# Reading a nanobody interface on a bacterial copper chaperone

A tryptophan in a β-strand, beside a helix bearing both charged and nonpolar side chains, marks this site on a copper chaperone from a Saprospiraceae bacterium. The binder is a nanobody, and residues are numbered sequentially along each chain, not by an antibody scheme.

Target sequence: MTATTEILVFKTDIGSPEAGKRLEPFLAALPAVLRWTVDCDDVDCVLRVEVSERLDPKRIIEQVAAAGFSCEELT

Starting nanobody: QVQLQESGGGLVQAGDSLRLSCAASGRTFSISLMGWFRQAPGKEREFVAGIEWSDGITHYADFVKGRFTISRDNVKNTVYLQMNSLKPEDTAVYYCAAIAIRDRGREFEAIVYWGQGTQVTVSS

Here is the predicted structure of the unmutated complex.
């Protein structure tokens, strides 16, 4: 048996691993979030968030904005 | 891997206090943040409190601010949740969580680990 997971992908302005650490308390506040990665070498600073259940992407956008970064769902 | 073990739950009356503990083991050097969530029957799991491991900055959900205090012991890799003025609506399974960082360089990965939970029951 495995948990159903989804990956949500966002364009951000997170430019370094040090800056990305600011996300921790904000994303941790969303219990559906299992893990995330930030690609600081990408021009779009792609944030990939793996969630354990359906989560409205706006919830993640709101938390990333609260951490001080721009964030939009990547299409 | 990181393993989390909670303790301190139990049955108490409204107005009482309880102190929860969560000890981390395994690859504890990778822990960046630890905290507490809770889940009442039929409700979603919700954030309660967290503490950043490097500098000790604390975060609280609005509903528990002022009644609950999170603290840590860096030597024991343990966090505590002091819960005062408990109410029946605080009845829930309380889960310890930890965020670990697993990658290096210009890219990093953060992973959330969960404990098994400890039951807190507050009777009127």
């Amino acid at each position: 048996m495995t948990a159903t997971t989804e990956i949500l992908v966002f364009k951000t302005d997170i430019g370094s691993p040090e800056a990305g650490k600011r996300l921790e308390p904000f994303l941790a506040a969303l219990p559906a979030v299992l893990r995330w990665t930030v690609d600081c070498d990408d021009v779009d600073c792609v944030l990939r968030v793996e969630v354990s259940e359906r989560l409205d992407p706006k919830r993640i956008i709101e938390q990333v904005a609260a951490a001080g970064f721009s964030c939009e769902e990547l299409t | 891997q990181v393993q989390l073990q909670e303790s301190g739950g139990g049955l108490v009356q409204a107005g009482d206090s309880l102190r929860l503990s969560c000890a981390a083991s395994g690859r504890t050097f990778s822990i960046s943040l630890m905290g507490w969530f809770r889940q009442a029957p039929g409700k979603e799991r919700e954030f309660v409190a967290g503490i950043e491991w490097s500098d000790g900055i604390t975060h609280y959900a609005d509903f528990v601010k002022g009644r609950f205090t999170i603290s840590r012991d860096n030597v024991k890799n343990t966090v505590y949740l002091q819960m005062n003025s408990l109410k029946p609506e605080d009845t829930a399974v309380y889960y310890c969580a930890a965020i670990a960082i697993r990658d290096r360089g210009r890219e990093f990965e953060a992973i959330v680990y969960w404990g098994q939970g400890t039951q807190v029951t507050v009777s009127s």

All structures here are computed, as is every verdict on whether binding rises, falls or holds steady.

At the outset, the nanobody's CDR3 loop runs along the target's strand, making backbone hydrogen bonds to Leu34, Trp36, Val38 and, just beyond, Cys40. CDR1, CDR2 and framework residues cover the target's stretch from Glu24 to Pro31. Each mutant below carries replacements in the nanobody and is compared with the parent sequence, the best design up to that point.

## 1. Glu109→Asp and Val112→Ile

How would you characterise the impact of Glu109→Asp with Val112→Ile, both in CDR3, on the bound state?

The bound state is predicted to be destabilised. Asp109 keeps the salt bridge to the target's Arg35 and the contact with Thr37. Ile112 keeps its backbone hydrogen bond to the target's Leu34, but rests against Ala28 and Trp36 instead of Leu34. In the framework, Phe47 gains the target's Pro25 while Arg45 loses Pro31. These shifts do not clearly explain the decline or implicate either replacement alone.

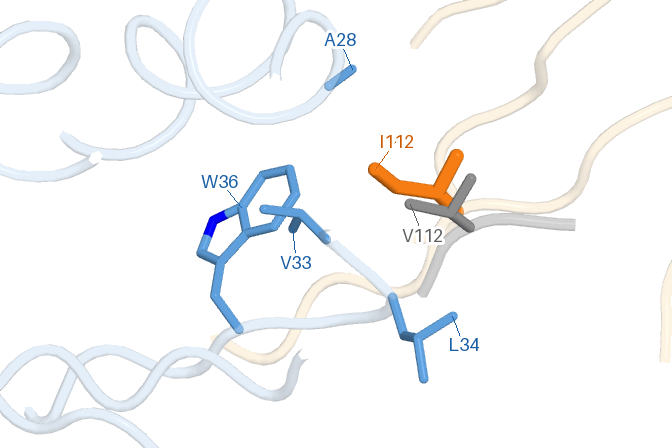
Val112→Ile near the target's Ala28, Leu34 and Trp36, with the old side chain gray, the new one orange and target residues blue. Throughout, dashed lines are the polar contacts of just the one model drawn; only those that persist from model to model count as bonds in the text.

## 2. Glu109→Trp

Would ordering Glu109→Trp give you a better binder than the parent sequence?

No, a much worse one is predicted. Tryptophan still touches the target's Thr37, but the salt bridge to Arg35 disappears. Added bulk apparently cannot substitute for the charge pair.

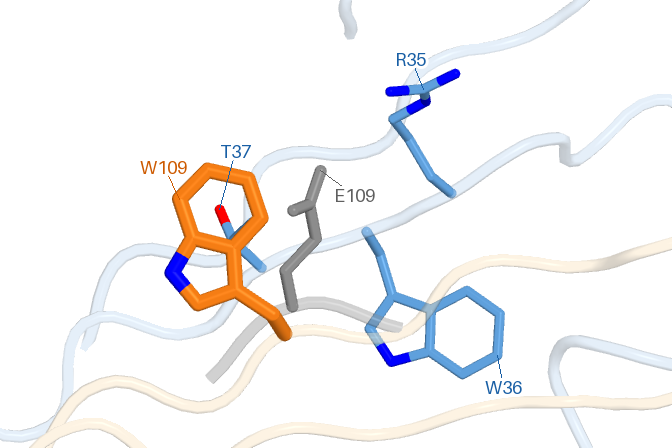
Glu109→Trp beside the target's Arg35, Trp36 and Thr37.

## 3. Glu52→Leu and Ile111→Pro

What would you expect from Glu52→Leu in CDR2 together with Ile111→Pro in CDR3?

Expect far weaker binding; the mutant cannot be placed reliably on the target. In the parent sequence, Glu52 only grazes the target's Pro25, while Ile111 lies against Arg35. Proline restricts the backbone and might distort the strand pairing on either side, though its effect is not separated from the leucine's.

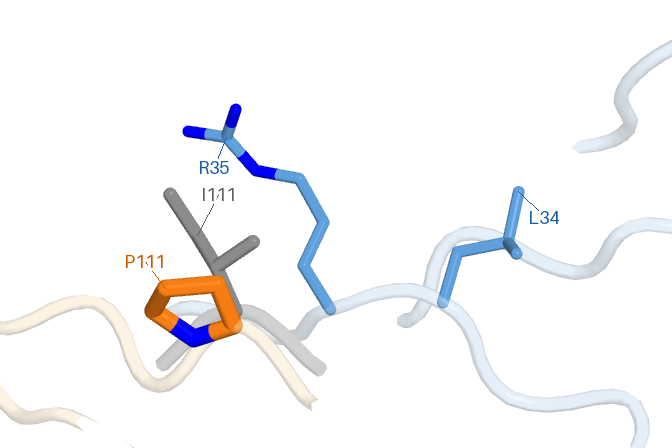
Ile111→Pro with the target's Leu34 and Arg35.

## 4. Glu107→Gln

Would you keep or drop the Glu107→Gln mutant in CDR3?

Predicted binding hardly shifts, so the parent sequence stays. Glu107 sits near the target's similarly charged Asp39. Neutral glutamine rests against that aspartate, and the binder's Phe108 gains contact with the target's Cys40. The original repulsion seems to cost little.

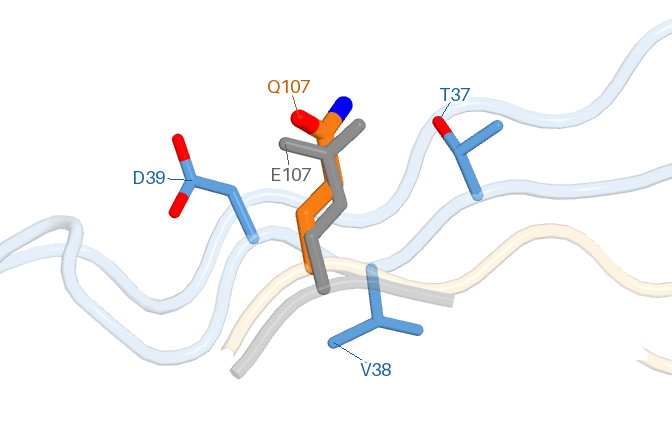
Glu107→Gln alongside the target's Thr37, Val38 and Asp39.

## 5. Gly105→Asp

What happens to binding when CDR3 carries Gly105→Asp?

Predicted binding stays about level, and the replacement is not retained. Both residues merely brush the target's Pro17, so the new charge appears to find no partner.

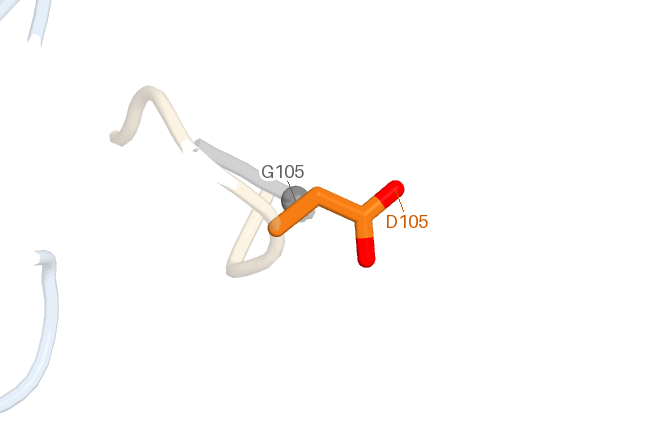
Gly105→Asp, with no target residue close enough to draw.

## 6. Asp103→Ile

How does Asp103→Ile in CDR3 affect the bound state?

The modelled bound state is stabilised. Asp103 has no lasting contact with the target, whereas isoleucine settles against Pro17 in the target's helix. Covering the proline's nonpolar ring with a hydrocarbon side chain plausibly supplies the gain. This mutant becomes the parent sequence.

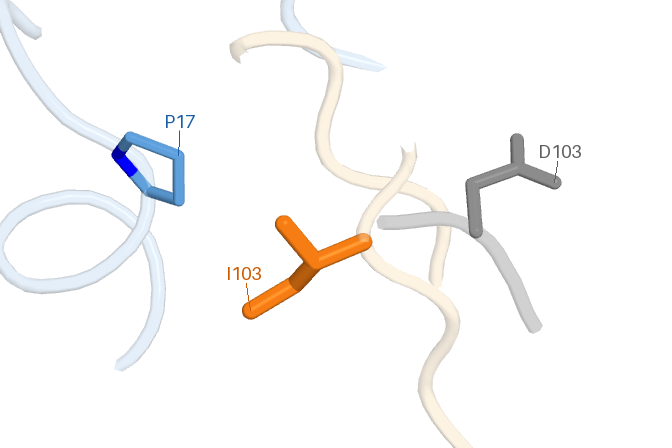
Asp103→Ile next to the target's Pro17.

## 7. Glu52→Tyr and Phe108→Tyr

Would combining Glu52→Tyr in CDR2 with Phe108→Tyr in CDR3 give you a better binder?

Yes, a better binder is predicted. Phe108 lies against the target's Pro17, Gly20, Lys21 and Glu24. Tyrosine keeps the first three contacts and the backbone bond to Val38, adds side-chain contact with Trp36 and Val38, and hydrogen-bonds to Glu24. Its hydroxyl seems suited to a nonpolar groove with an acidic rim.

Tyr52 skims the target's Lys21, Glu24 and Pro25, where Glu52 has no steady contact, and the binder's Leu33 picks up Glu24. Neither tyrosine can be credited alone, and both are carried forward.

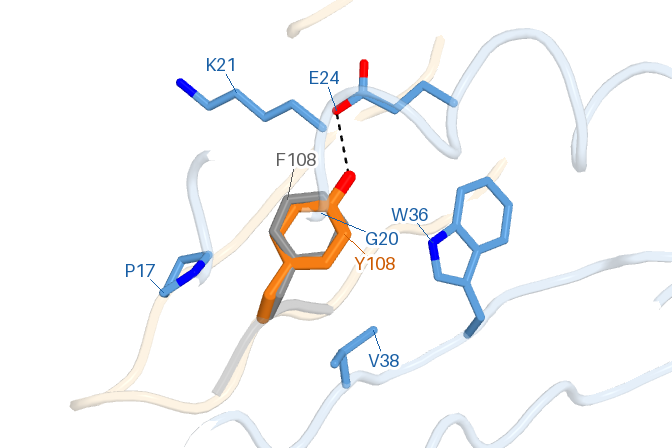
Phe108→Tyr among the target's Pro17, Gly20, Lys21, Glu24, Trp36 and Val38.

## 8. Leu33→Val

What would you expect if Leu33→Val were applied to CDR1?

Expect weaker binding. Leucine spans the target's Glu24 and Pro25, but valine reaches only Glu24. The shorter side chain probably leaves part of the helix uncovered.

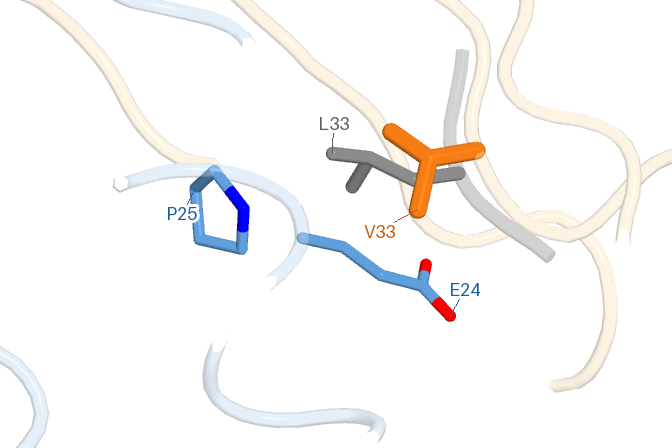
Leu33→Val facing the target's Glu24 and Pro25.

## 9. Ile99→Gln

Would you keep or drop the Ile99→Gln mutant in CDR3?

Drop it; predicted binding suffers badly. Ile99 nestles against the target's Glu24, Ala28 and Trp36. Glutamine keeps Glu24 but trades the other nonpolar contacts for a hydrogen bond to Trp36. The binder's Tyr108 and Val112 also lose side-chain contact with the target's Val38 and Trp36, respectively. New contacts elsewhere with the target's Glu24 and Pro31 do not compensate, suggesting that this spot needs a hydrophobic occupant.

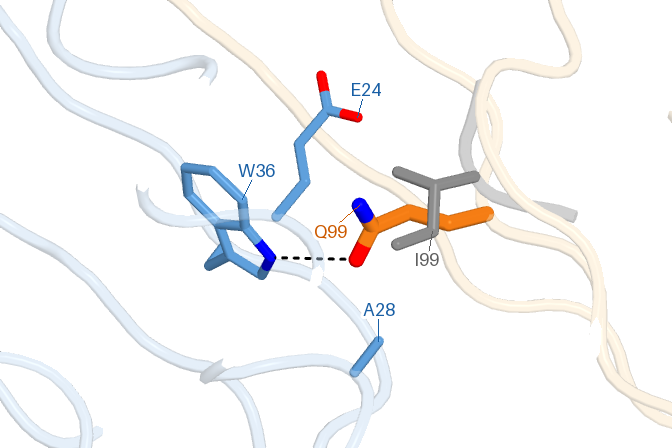
Ile99→Gln between the target's Glu24, Ala28 and Trp36.

## 10. Tyr108→Gly

What happens to binding when CDR3 carries Tyr108→Gly?

Predicted binding deteriorates sharply, and no dependable bound arrangement emerges. Glycine removes the ring that bridges the target's helix and strand, along with the hydroxyl that bonds to Glu24. It probably both empties the groove and loosens the backbone paired with the target's Val38.

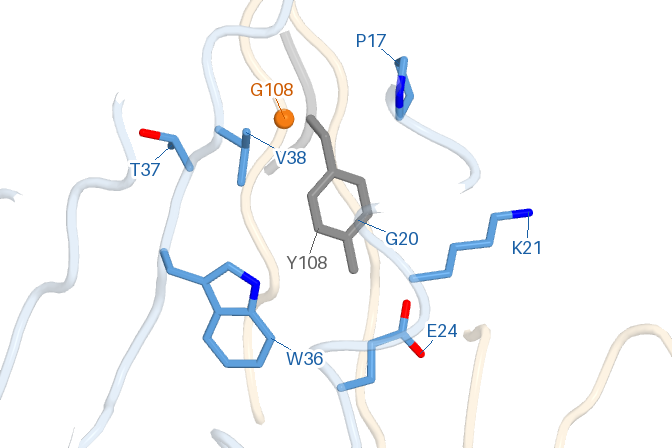
Tyr108→Gly laid onto the parent sequence's pose, near the target's Pro17, Gly20, Lys21, Glu24, Trp36 and Val38.

## 11. Ile99→Asp

How would you characterise the impact of Ile99→Asp on the bound state?

The bound state is predicted to be greatly destabilised. Aspartate gives up the target's Ala28 and Trp36 and puts a negative charge beside Glu24. The binder's Tyr108 and Val112 lose the same contacts as with Gln99. Since neutral glutamine also fares badly, lost hydrophobic contact is the likely common cause, with repulsion perhaps adding to it.

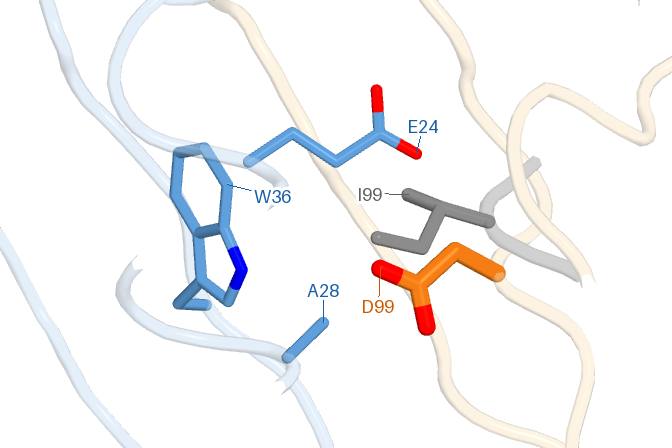
Ile99→Asp with the target's Glu24, Ala28 and Trp36.

## 12. Glu109→Gln

Would ordering Glu109→Gln give you a better binder?

No, the prediction is for a far worse one. Glutamine has nearly the shape of glutamate and still touches the target's Thr37, but forms no salt bridge with Arg35. Together with the Trp109 mutant, this points to the negative charge as the important feature.

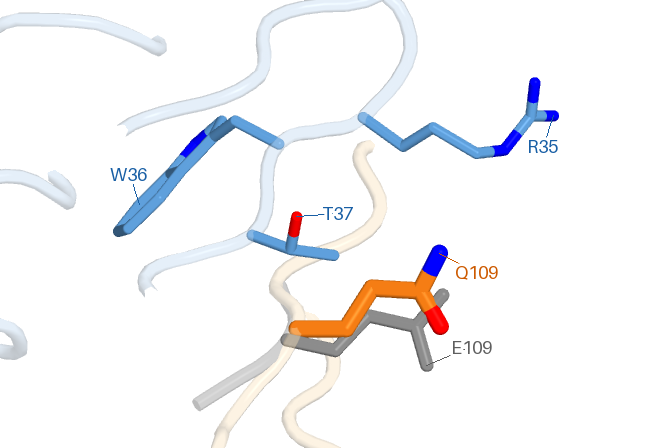
Glu109→Gln beside the target's Arg35, Trp36 and Thr37.

## 13. Arg106→Ile and Ala110→Met

What would you expect from Arg106→Ile with Ala110→Met, both in CDR3?

Expect much weaker binding, with no trustworthy model of the complex. Arg106 forms a salt bridge with the target's Asp41 and hydrogen bonds to the backbone of Gly15 and Cys40. Isoleucine's side chain offers neither charge nor hydrogen bonding. Ala110 sits against the target's Trp36 and pairs with its backbone, so methionine may crowd it. Either replacement, or both, could be responsible.

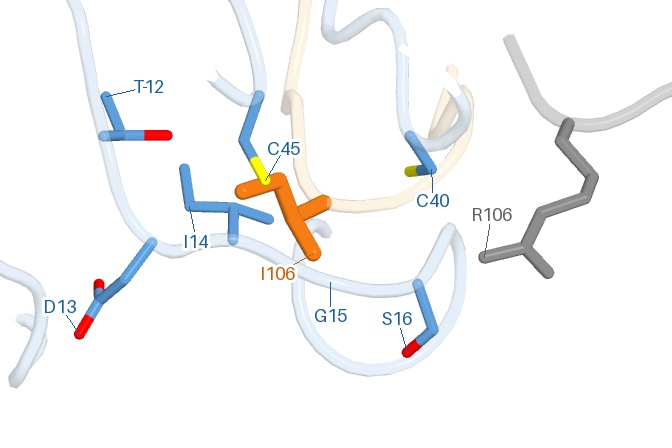
Arg106→Ile laid onto the parent sequence's pose, near the target's Asp13, Ile14, Gly15, Ser16 and Cys40.

## 14. Tyr52→Trp and Arg106→Lys

Would you keep or drop the mutant combining Tyr52→Trp in CDR2 and Arg106→Lys in CDR3?

It makes little difference to predicted binding, so the parent sequence stands. Trp52 lies more firmly against the target's Lys21 and Pro25 and hydrogen-bonds to Glu24. Lys106 preserves the salt bridge to the target's Asp41 and the backbone pairing with Cys40, but loses the bond to Gly15. Both replacements may be neutral, or a gain may cancel a loss.

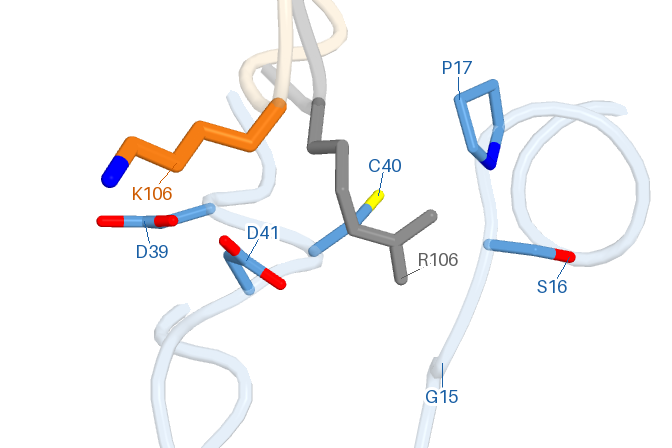
Arg106→Lys near the target's Gly15, Asp39, Cys40 and Asp41.

## 15. Ser32→Asp and Leu33→Phe

What happens to binding when CDR1 carries both Ser32→Asp and Leu33→Phe?

Predicted binding improves. Asp32 exchanges serine's hydrogen bond to the target's Glu24 for a salt bridge with Lys21, although it now sits near Glu24's like charge. Phe33 meets the target's Glu24 and Pro25 as leucine does, with a broader face. The charge pair, the ring or both may help, and the two replacements enter the parent sequence together.

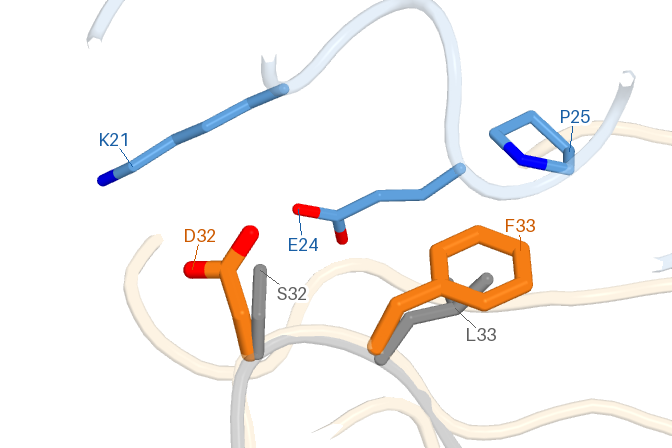
Ser32→Asp and Leu33→Phe against the target's Lys21, Glu24 and Pro25.

## 16. Ile101→Glu

How does Ile101→Glu in CDR3 affect the bound state?

The modelled bound state is destabilised. Ile101 only lightly touches the target's Lys21 and Glu24. Glutamate forms a salt bridge with the lysine but also approaches Glu24. With the binder's Asp32 already engaging that lysine, another acid may bring more repulsion than attraction.

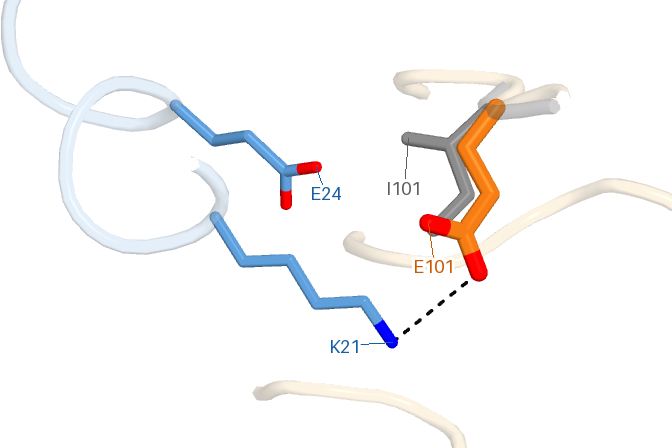
Ile101→Glu near the target's Lys21 and Glu24.

## The resulting design

The best design is mutant 15, which carries Ser32→Asp, Leu33→Phe, Glu52→Tyr, Asp103→Ile and Phe108→Tyr. It is predicted to bind far better than the starting nanobody, through a confidently modelled interface.

Final nanobody: QVQLQESGGGLVQAGDSLRLSCAASGRTFSIDFMGWFRQAPGKEREFVAGIYWSDGITHYADFVKGRFTISRDNVKNTVYLQMNSLKPEDTAVYYCAAIAIRIRGREYEAIVYWGQGTQVTVSS

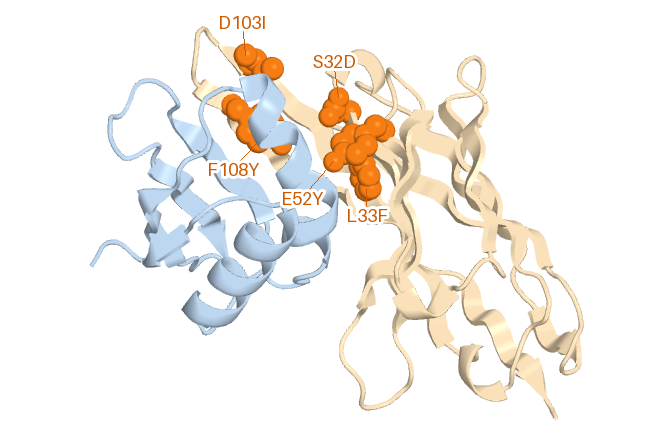
The final complex, with the target pale blue, the binder pale orange and side chains that differ from the start shown as orange spheres.

## What this target wants from a binder

The predictions favor a CDR3 that pairs with the target's strand and fills the space between strand and helix. That means an aromatic ring at binder position 108 (tyrosine in the best design), a hydrophobic residue at 99 against the target's Trp36, and another at 103 over Pro17. They also favor a negative charge at binder position 109, opposite the target's Arg35. Glutamate is the best-supported choice, since aspartate appears only in a double mutant predicted to be weaker. A positive residue at 106, facing the target's Asp41, looks useful but is never tested alone.

Along the helix, binder position 33 should be large enough to reach the target's Pro25. Asp32 and Tyr52 suit the region around the target's Lys21, though each arrives with a partner replacement.

The predictions argue against a polar residue at binder position 99, glycine at 108, a neutral residue at 109 and an extra acid at 101. Proline at 111 and methionine at 110 are suspect on weaker evidence, while the replacements tried at 105 and 107 make little predicted difference.